Designing a minibinder against a DUF934 protein

The target is a DUF934 domain-containing protein from Betaproteobacteria.

Target sequence: MATLIRNRRIETGNPRSPEAGEVVRLEPHEDPAGVAARLATAARVEVNFPKFGDGRGYSIARLLRERYGYGGELRAVGEVARDNLSYLESAGFDAFELRDGEDPTEALAAFDDFSEAYQASAKRPVPLFRRRPA

The starting binder, a helical protein of 90 residues: GPQAVVERFRRFLDQVLRYGKDPEVTARQFAVSLPVVLLLYSLDLAYLPRVSPEAARELHRVIRGFIERAREELSPRHRGAIDALERAVG

Computed backbone of the complex, before any changes:
């Protein structure tokens, strides 16, 4: 069963449990403009990463946050693992469905790779992750 | 720490190179991944010099090594995107 990390915490339970609202899922070839009307009532948005090096999902996440102002849960699914979690977070993802075989404790440690230096550089001018424009 | 950031970036680039080697991946698809590489490089580079100038230099060597490998190992169809990345990296 895949493990969900949300807001840097391991979530218990089935990550695919039924939701009260619509789950909007985007493949990397899909344009987020096509789901813009559905964002206001979405339970969450999921973006699929069919391959680890596919950059299209990063662009989708940035558009959803920056152009369409989506403020709800944005979940990365598919080829999601320790090595891309912090990068996905930087693009706007706040939930991560780990691929099978990933250790969730080791995956959480990926966020700690920055923790000491991140705390030391708290007021950086370079935007890392933003829910809306400055 | 800083070495972990560099090694994570190296592993990510190895996966991007593998993606570019996939015969089903078009020039357009691969080209999208390179601005992401540049963005992530820039984010790590803004962070690393404050904590380890040595790690920041290694990060630069890692992305330059990626560019060299991409030129040598990937289809010529990807050359334009690789050239654009190299111009941006310096």
């Amino acid at each position: 069963m895949a493990t969900l990390i949300r807001n840097r915490r391991i979530e218990t339970g089935n990550p695919r449990s039924p939701e009260a609202g619509e789950v909007v899922r985007l493949e990397p070839h899909e344009d987020p403009a096509g789901v813009a009307a559905r964002l206001a009532t979405a339970a969450r948005v999921e973006v699929n990463f069919p391959k680890f090096g596919d950059g299209r999902g990063y662009s989708i996440a940035r558009l959803l946050r920056e152009r369409y102002g989506y403020g709800g849960e944005l979940r990365a699914v598919g080829e999601v693992a320790r090595d891309n979690l912090s990068y996905l977070e930087s693009a706007g993802f706040d939930a991560f469905e780990l691929r099978d075989g990933e250790d969730p404790t080791e995956a959480l440690a990926a966020f700690d790779d920055f923790s000491e230096a991140y705390q030391a550089s708290a007021k950086r001018p370079v935007p890392l992750f933003r829910r809306r424009p400055a | 720490g800083p070495q972990a950031v560099v090694e994570r970036f190296r592993r990510f680039l190895d996966q991007v190179l593998r993606y570019g080697k996939d015969p089903e991946v078009t020039a357009r698809q691969f080209a999208v991944s390179l601005p992401v590489v540049l963005l992530l490089y820039s984010l790590d580079l803004a962070y690393l010099p404050r904590v380890s100038p040595e790690a920041a230099r290694e990060l630069h060597r890692v992305i330059r090594g990626f560019i060299e490998r991409a030129r040598e190992e990937l289809s010529p169809r990807h050359r334009g995107a690789i050239d654009a990345l190299e111009r941006a990296v310096g």

The site includes a target loop from Lys51 to Asp54, the adjoining helix bearing Gly55, Arg56, Tyr58 and Arg62, a helical stretch from Asp83 to Ala91, and Phe114. All structures and binding outcomes here are computed predictions, not measurements. Mutations always refer to the binder.

Design 1 makes D22E, L39M, L40F and A46D. Binder Asp22 pairs with target Lys51, Leu39 rests against target Arg62, Leu40 meets target Tyr87, and Ala46 has no steady partner. Does the variant retain, exceed or fall short of the starting design's predicted binding?

Result: It exceeds it, and all four mutations are kept. Glu22 and Met39 hold the same partners, Phe40 also reaches target Tyr58, and Asp46 only grazes the target. The added aromatic contact may help, but no mutation is tested alone.

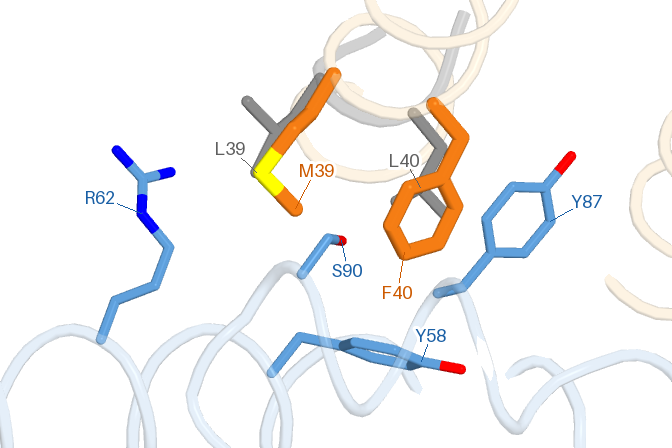
L40F and L39M near target Tyr58, Arg62 and Tyr87, with old side chains gray, new ones orange and target residues blue. Each close-up shows one of several predicted models, with close polar atoms joined by dashes; some don't hold up in repeat predictions, and the text doesn't count them.

Design 2 makes R11V, E22D, S33L and L45N. Binder Arg11 and Glu22 form salt bridges with target Asp83 and Lys51, Ser33 hydrogen-bonds to the backbone of target Gly53 and Gly55, and Leu45 makes no lasting contact. Is it predicted to outperform the best design so far?

Result: No, it underperforms badly, with no reliable bound arrangement. Leucine cannot replace serine's hydrogen bonds, nor valine arginine's charge, and either loss could matter.

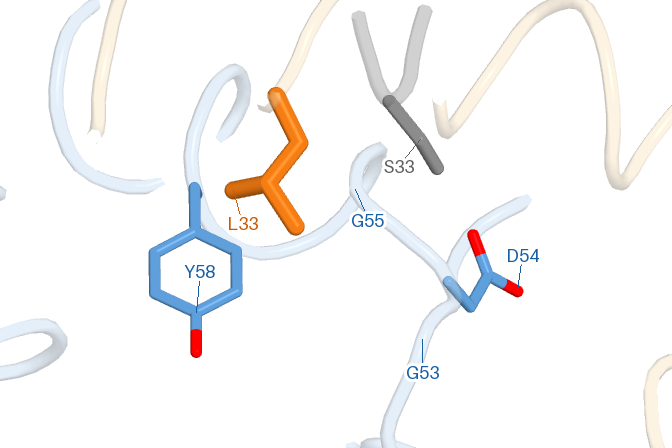
S33L laid onto the earlier pose, beside target Gly53 and Gly55.

Design 3 makes V36A and G80P. Binder Val36, in helix 2, lies against target Gly55 and Tyr58, while Gly80, in helix 4, has no steady partner. Relative to the best design so far, is predicted binding tighter or looser?

Result: Looser. Ala36 keeps the same neighbors, but binder Ser33 loses its hydrogen bonds. Alanine may fill the space less well, or proline may disturb its helix.

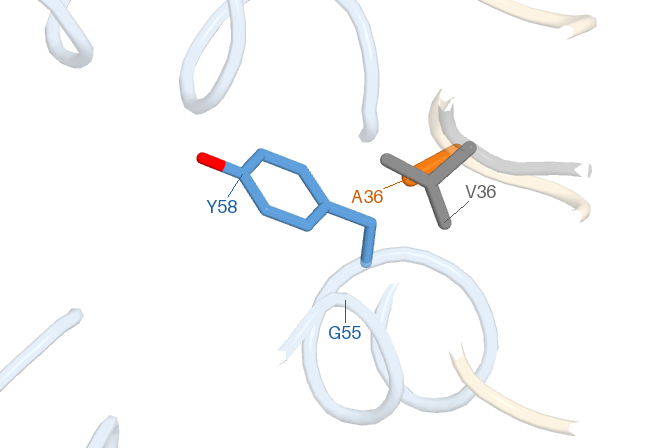
V36A beside target Gly55 and Tyr58.

Design 4 makes E22D and Q29D. Binder Glu22, in a loop, pairs with target Lys51, and Gln29, in helix 2, leans on target Arg56. Does predicted binding match, exceed or fall short of the best design so far?

Result: It exceeds it, and both mutations carry forward. Asp22 keeps its salt bridge, Asp29 gains one with target Arg56, and binder Glu24 now also pairs with target Lys51. Better charge matching is the likely reason.

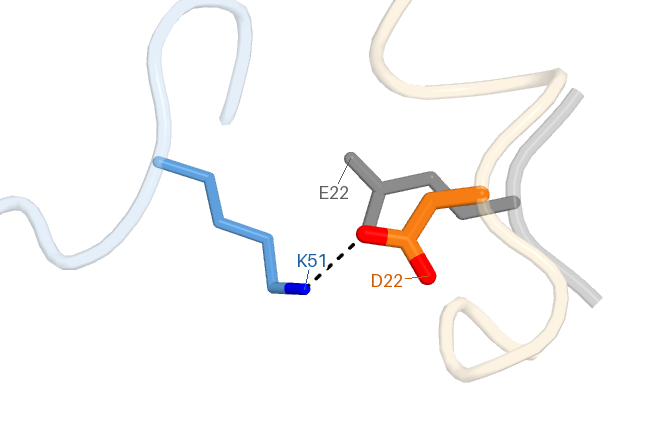
E22D beside target Lys51.

Design 5 makes R8Y, E24Q, D29Q and V36F. Binder Arg8, in helix 1, hydrogen-bonds to target Ser86 and touches target Tyr87 and Phe114. Glu24 and Asp29 pair with target Lys51 and Arg56, and Val36 meets target Gly55 and Tyr58. Is it expected to outperform the best design so far?

Result: No, it falls far behind. Tyr8 hydrogen-bonds to target Asp113 and Phe36 reaches target Arg62, but the neutral glutamines give up the salt bridges, a plausible part of the cost.

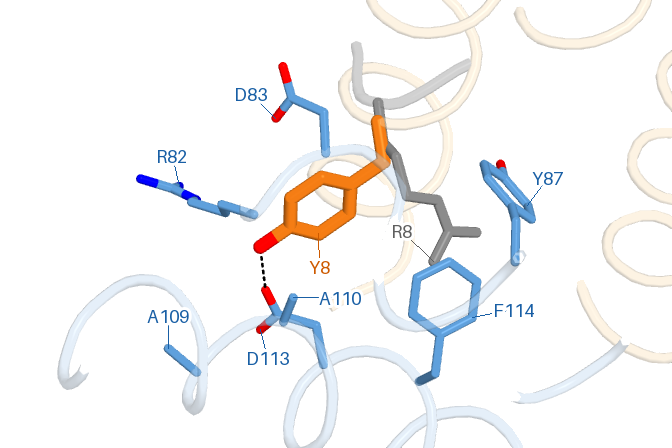
R8Y among target Arg82, Asp113 and Phe114.

Design 6 makes V5A, D22R, D46E and R50K. Binder Asp22 pairs with target Lys51, while Val5, Asp46 and Arg50 touch the target lightly at most. Is modelled binding tighter or looser than for the best design so far?

Result: Much looser, and the complex cannot be modelled confidently. Arg22 probably repels the lysine that aspartate attracts.

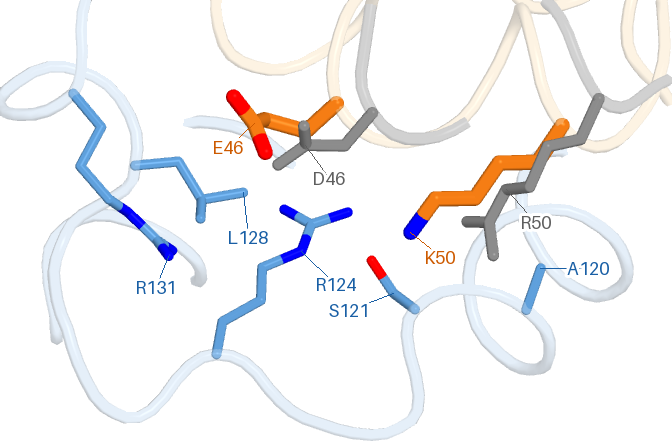
D46E and R50K near target Ala120, Ser121 and Arg124.

Design 7 makes R8W and F40L. Binder Arg8 contacts target Ser86, Tyr87 and Phe114, and Phe40 spans target Tyr58 and Tyr87. Does it retain, exceed or fall short of the predicted binding of the best design so far?

Result: It falls far short, with no dependable placement. Leu40 is compatible with the starting interface, so suspicion leans toward bulky tryptophan replacing flexible, charged arginine.

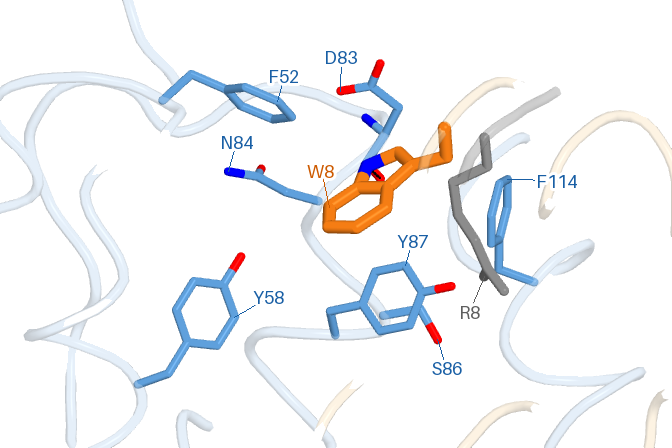
R8W near target Ser86, Tyr87 and Phe114.

Design 8 makes V32A and F40N, both in helix 2. Binder Val32 touches target Arg56, and Phe40 lies against target Tyr58 and Tyr87. Is it predicted to outperform the best design so far?

Result: Yes, and both mutations are kept. Ala32 still meets target Arg56, and Asn40 target Tyr87. Binder Val5, Arg8 and Leu43 gain contact with target Phe114, Asp83 and Tyr87, respectively, suggesting that this pair lets neighboring side chains settle closer.

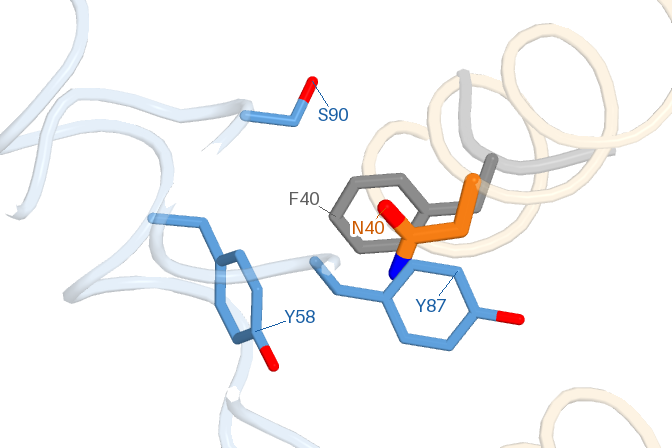
F40N beside target Tyr58, Tyr87 and Ser90.

Design 9 makes V16D and D44Y. Binder Val16 brushes target Gly53, and Asp44, in helix 2, hydrogen-bonds to target Tyr87. Relative to the best design so far, is computed binding tighter or looser?

Result: Much looser. The binder shifts, Tyr44 meets target Ala117 instead, and Asp16 gains nothing. The lost hydrogen bond or the unpaired new charge may be responsible.

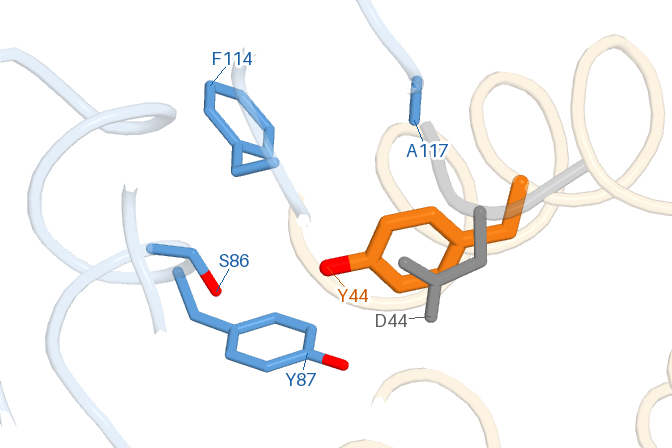
D44Y near target Tyr87 and Ala117, with the old binder laid onto the new pose.

Design 10 makes D22T and R50Q. Binder Asp22 pairs with target Lys51, while Arg50 has no stable contact. Does predicted binding match, exceed or fall short of the best design so far?

Result: It falls short. Thr22 only skims target Lys51, and Gln50 target Ser121. The missing negative charge at position 22 is the likelier cause.

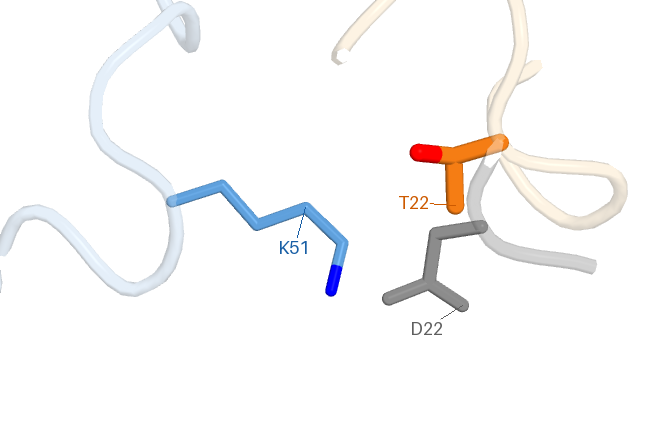
D22T beside target Lys51.

Design 11 makes R8Y and E24I. Binder Arg8 contacts target Asp83, Ser86, Tyr87 and Phe114, and Glu24 pairs with target Lys51. Is it expected to outperform the best design so far?

Result: No, it underperforms by a wide margin. The binder moves, Tyr8 lies against target Tyr87, Ser90 and Phe114, and Ile24 finds no partner. Packing apparently cannot replace the lost polar interactions.

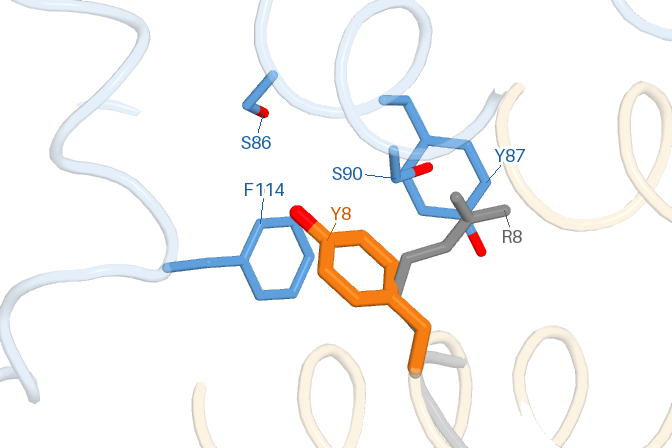
R8Y near target Ser86, Tyr87 and Phe114, with the old binder laid onto the new pose.

Design 12 makes S33H, D44K, Y47V and V51K. Binder Ser33 hydrogen-bonds to target Gly53 and Gly55, and Asp44 to target Tyr87, while Tyr47 and Val51 lack steady partners. Is predicted binding tighter or looser than for the best design so far?

Result: Far looser. In a shifted complex, His33 touches target Gly55 and Tyr58, Val47 meets target Ala117, and the lysines hardly engage. Losing the hydrogen bonds probably unseats helix 2.

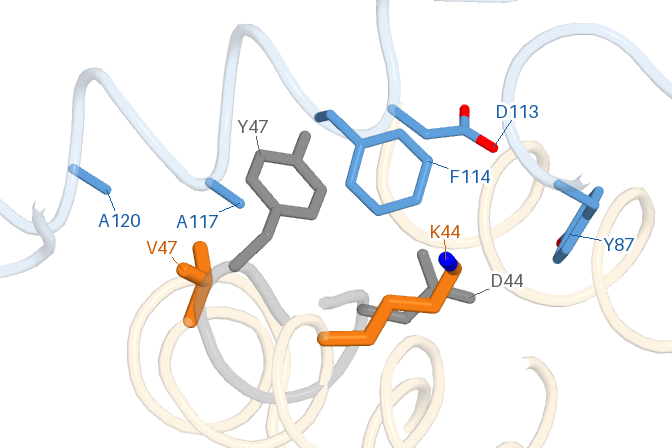
Y47V and D44K near target Tyr87 and Ala117, with the old binder laid onto the new pose.

Design 13 makes M39W and D46R. Binder Met39 rests on target Tyr58 and Arg62, and Asp46 has no lasting contact. Does it retain, exceed or fall short of the computed binding of the best design so far?

Result: It roughly retains it, and neither mutation is kept. Trp39 additionally reaches target Ser59, and the Arg46 backbone hydrogen-bonds to target Ser121. The added contacts do not explain the unchanged outcome.

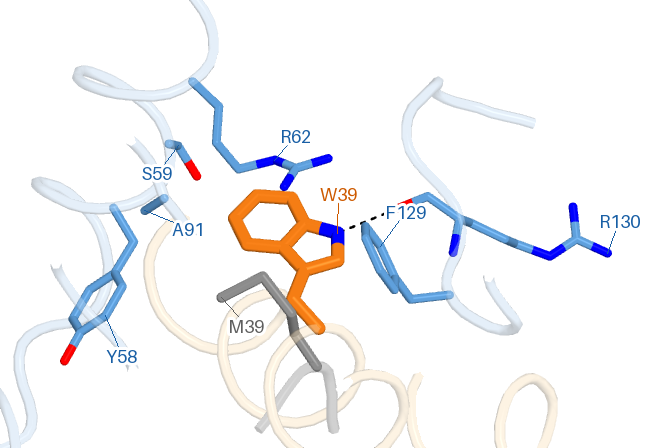
M39W beside target Tyr58, Ser59 and Arg62.

Design 14 makes G1R, R8Y, D29Y and R50N. Binder Arg8 hydrogen-bonds to target Ser86, Asp29 pairs with target Arg56, and Gly1 and Arg50 have no regular partners. Is it predicted to outperform the best design so far?

Result: No, it does far worse, and no convincing complex emerges. The tyrosines remove charges from both helices at the interface, which likely contributes.

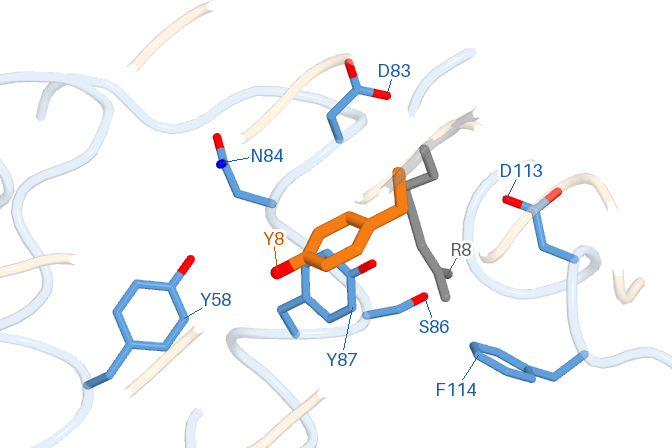
R8Y laid onto the earlier pose, near target Asp83, Ser86 and Tyr87.

Design 15 makes D22E, S33D, N40I and V51F. Binder Asp22 pairs with target Lys51, Ser33 bonds to target Gly53 and Gly55, Asn40 touches target Tyr87, and Val51 is unengaged. Relative to the best design so far, is modelled binding tighter or looser?

Result: Much looser, with the binder's position uncertain. Glu22 is tolerated earlier, so likelier causes include Ile40 or the charge of Asp33 near target Asp54.

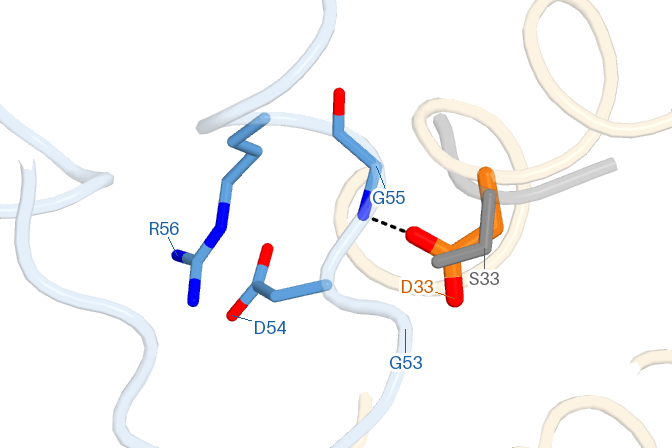
S33D beside target Gly53, Asp54 and Gly55.

Design 16 makes N40L and D44M. Binder Asn40 and Asp44 both touch target Tyr87, the aspartate through a hydrogen bond as well. Does predicted binding match, exceed or fall short of the best design so far?

Result: It falls far short. Both new side chains still touch that tyrosine, but the binder shifts. Methionine's inability to replace aspartate's hydrogen bond is a likely reason.

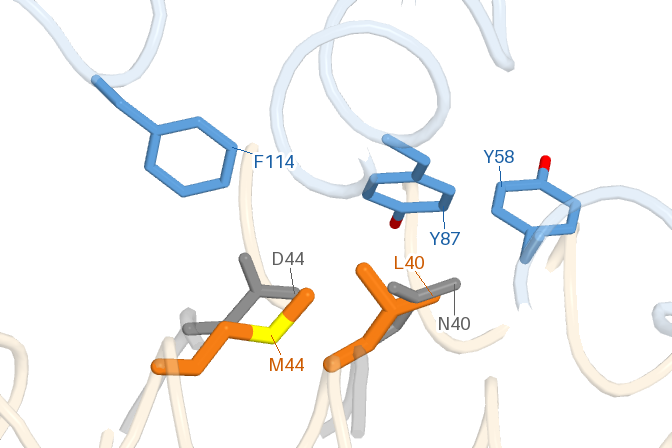
D44M and N40L near target Tyr58 and Tyr87, with the old binder laid onto the new pose.

Design 17 makes Q15F and Y19V in helix 1. Binder Gln15 touches target Phe52 and hydrogen-bonds to target Asn84. Tyr19 lies along target Lys51 and Gly53 and hydrogen-bonds to target Asp54. Is it expected to outperform the best design so far?

Result: No, it underperforms heavily and cannot be placed reliably. Neither new side chain can form those hydrogen bonds, which may explain it.

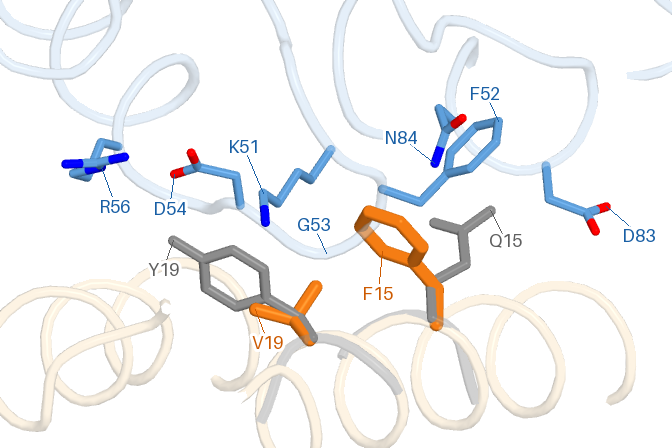
Q15F and Y19V laid onto the earlier pose, near target Phe52, Asp54 and Asn84.

Design 18 makes Y19R and R50W. Binder Tyr19 covers target Lys51, Gly53 and Asp54, while Arg50 has no steady contact. Is predicted binding tighter or looser than for the best design so far?

Result: Far looser, with no trustworthy bound structure. Arg19 gives up the ring and hydroxyl and may repel target Lys51, though Trp50 could also contribute.

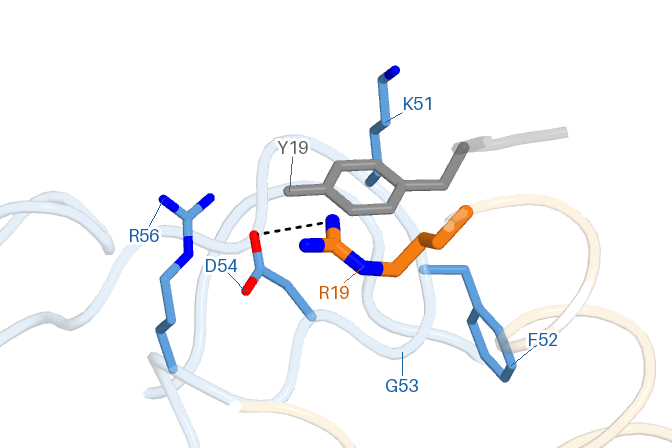
Y19R near target Lys51, Asp54 and Arg56.

The best overall is design 8, predicted to bind far better than the start. It carries Q29D, V32A, L39M, L40N and A46D.

Final sequence: GPQAVVERFRRFLDQVLRYGKDPEVTARDFAASLPVVLMNYSLDLDYLPRVSPEAARELHRVIRGFIERAREELSPRHRGAIDALERAVG

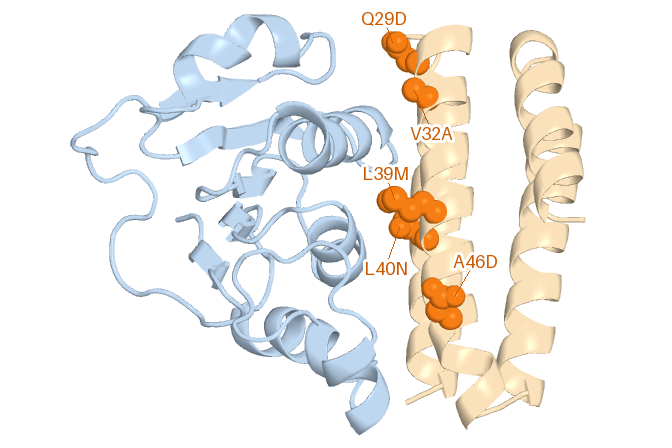
The final complex, with the target pale blue, the binder pale orange and side chains that differ from the start as orange spheres.

What does this target want from a binder? Since mutations come in groups, each preference is an inference. The predictions favor acidic side chains at binder positions 22, 24 and 29, facing target Lys51 and Arg56. They favor keeping hydrogen bonds from binder Arg8, Gln15, Tyr19 and Asp44 to target Ser86, Asn84, Asp54 and Tyr87, respectively, along with small, polar Ser33 against the target backbone and basic Arg11 opposite target Asp83.

For packing, they favor binder Ala32, Val36 and Asn40, with nonpolar Phe12 and Leu43 against target Tyr87, while position 39 accepts methionine or tryptophan. They disfavor aromatic residues at binder position 8, a neutral or positive residue at 22, bulk or charge at 33, and replacing Tyr19 or Asp44.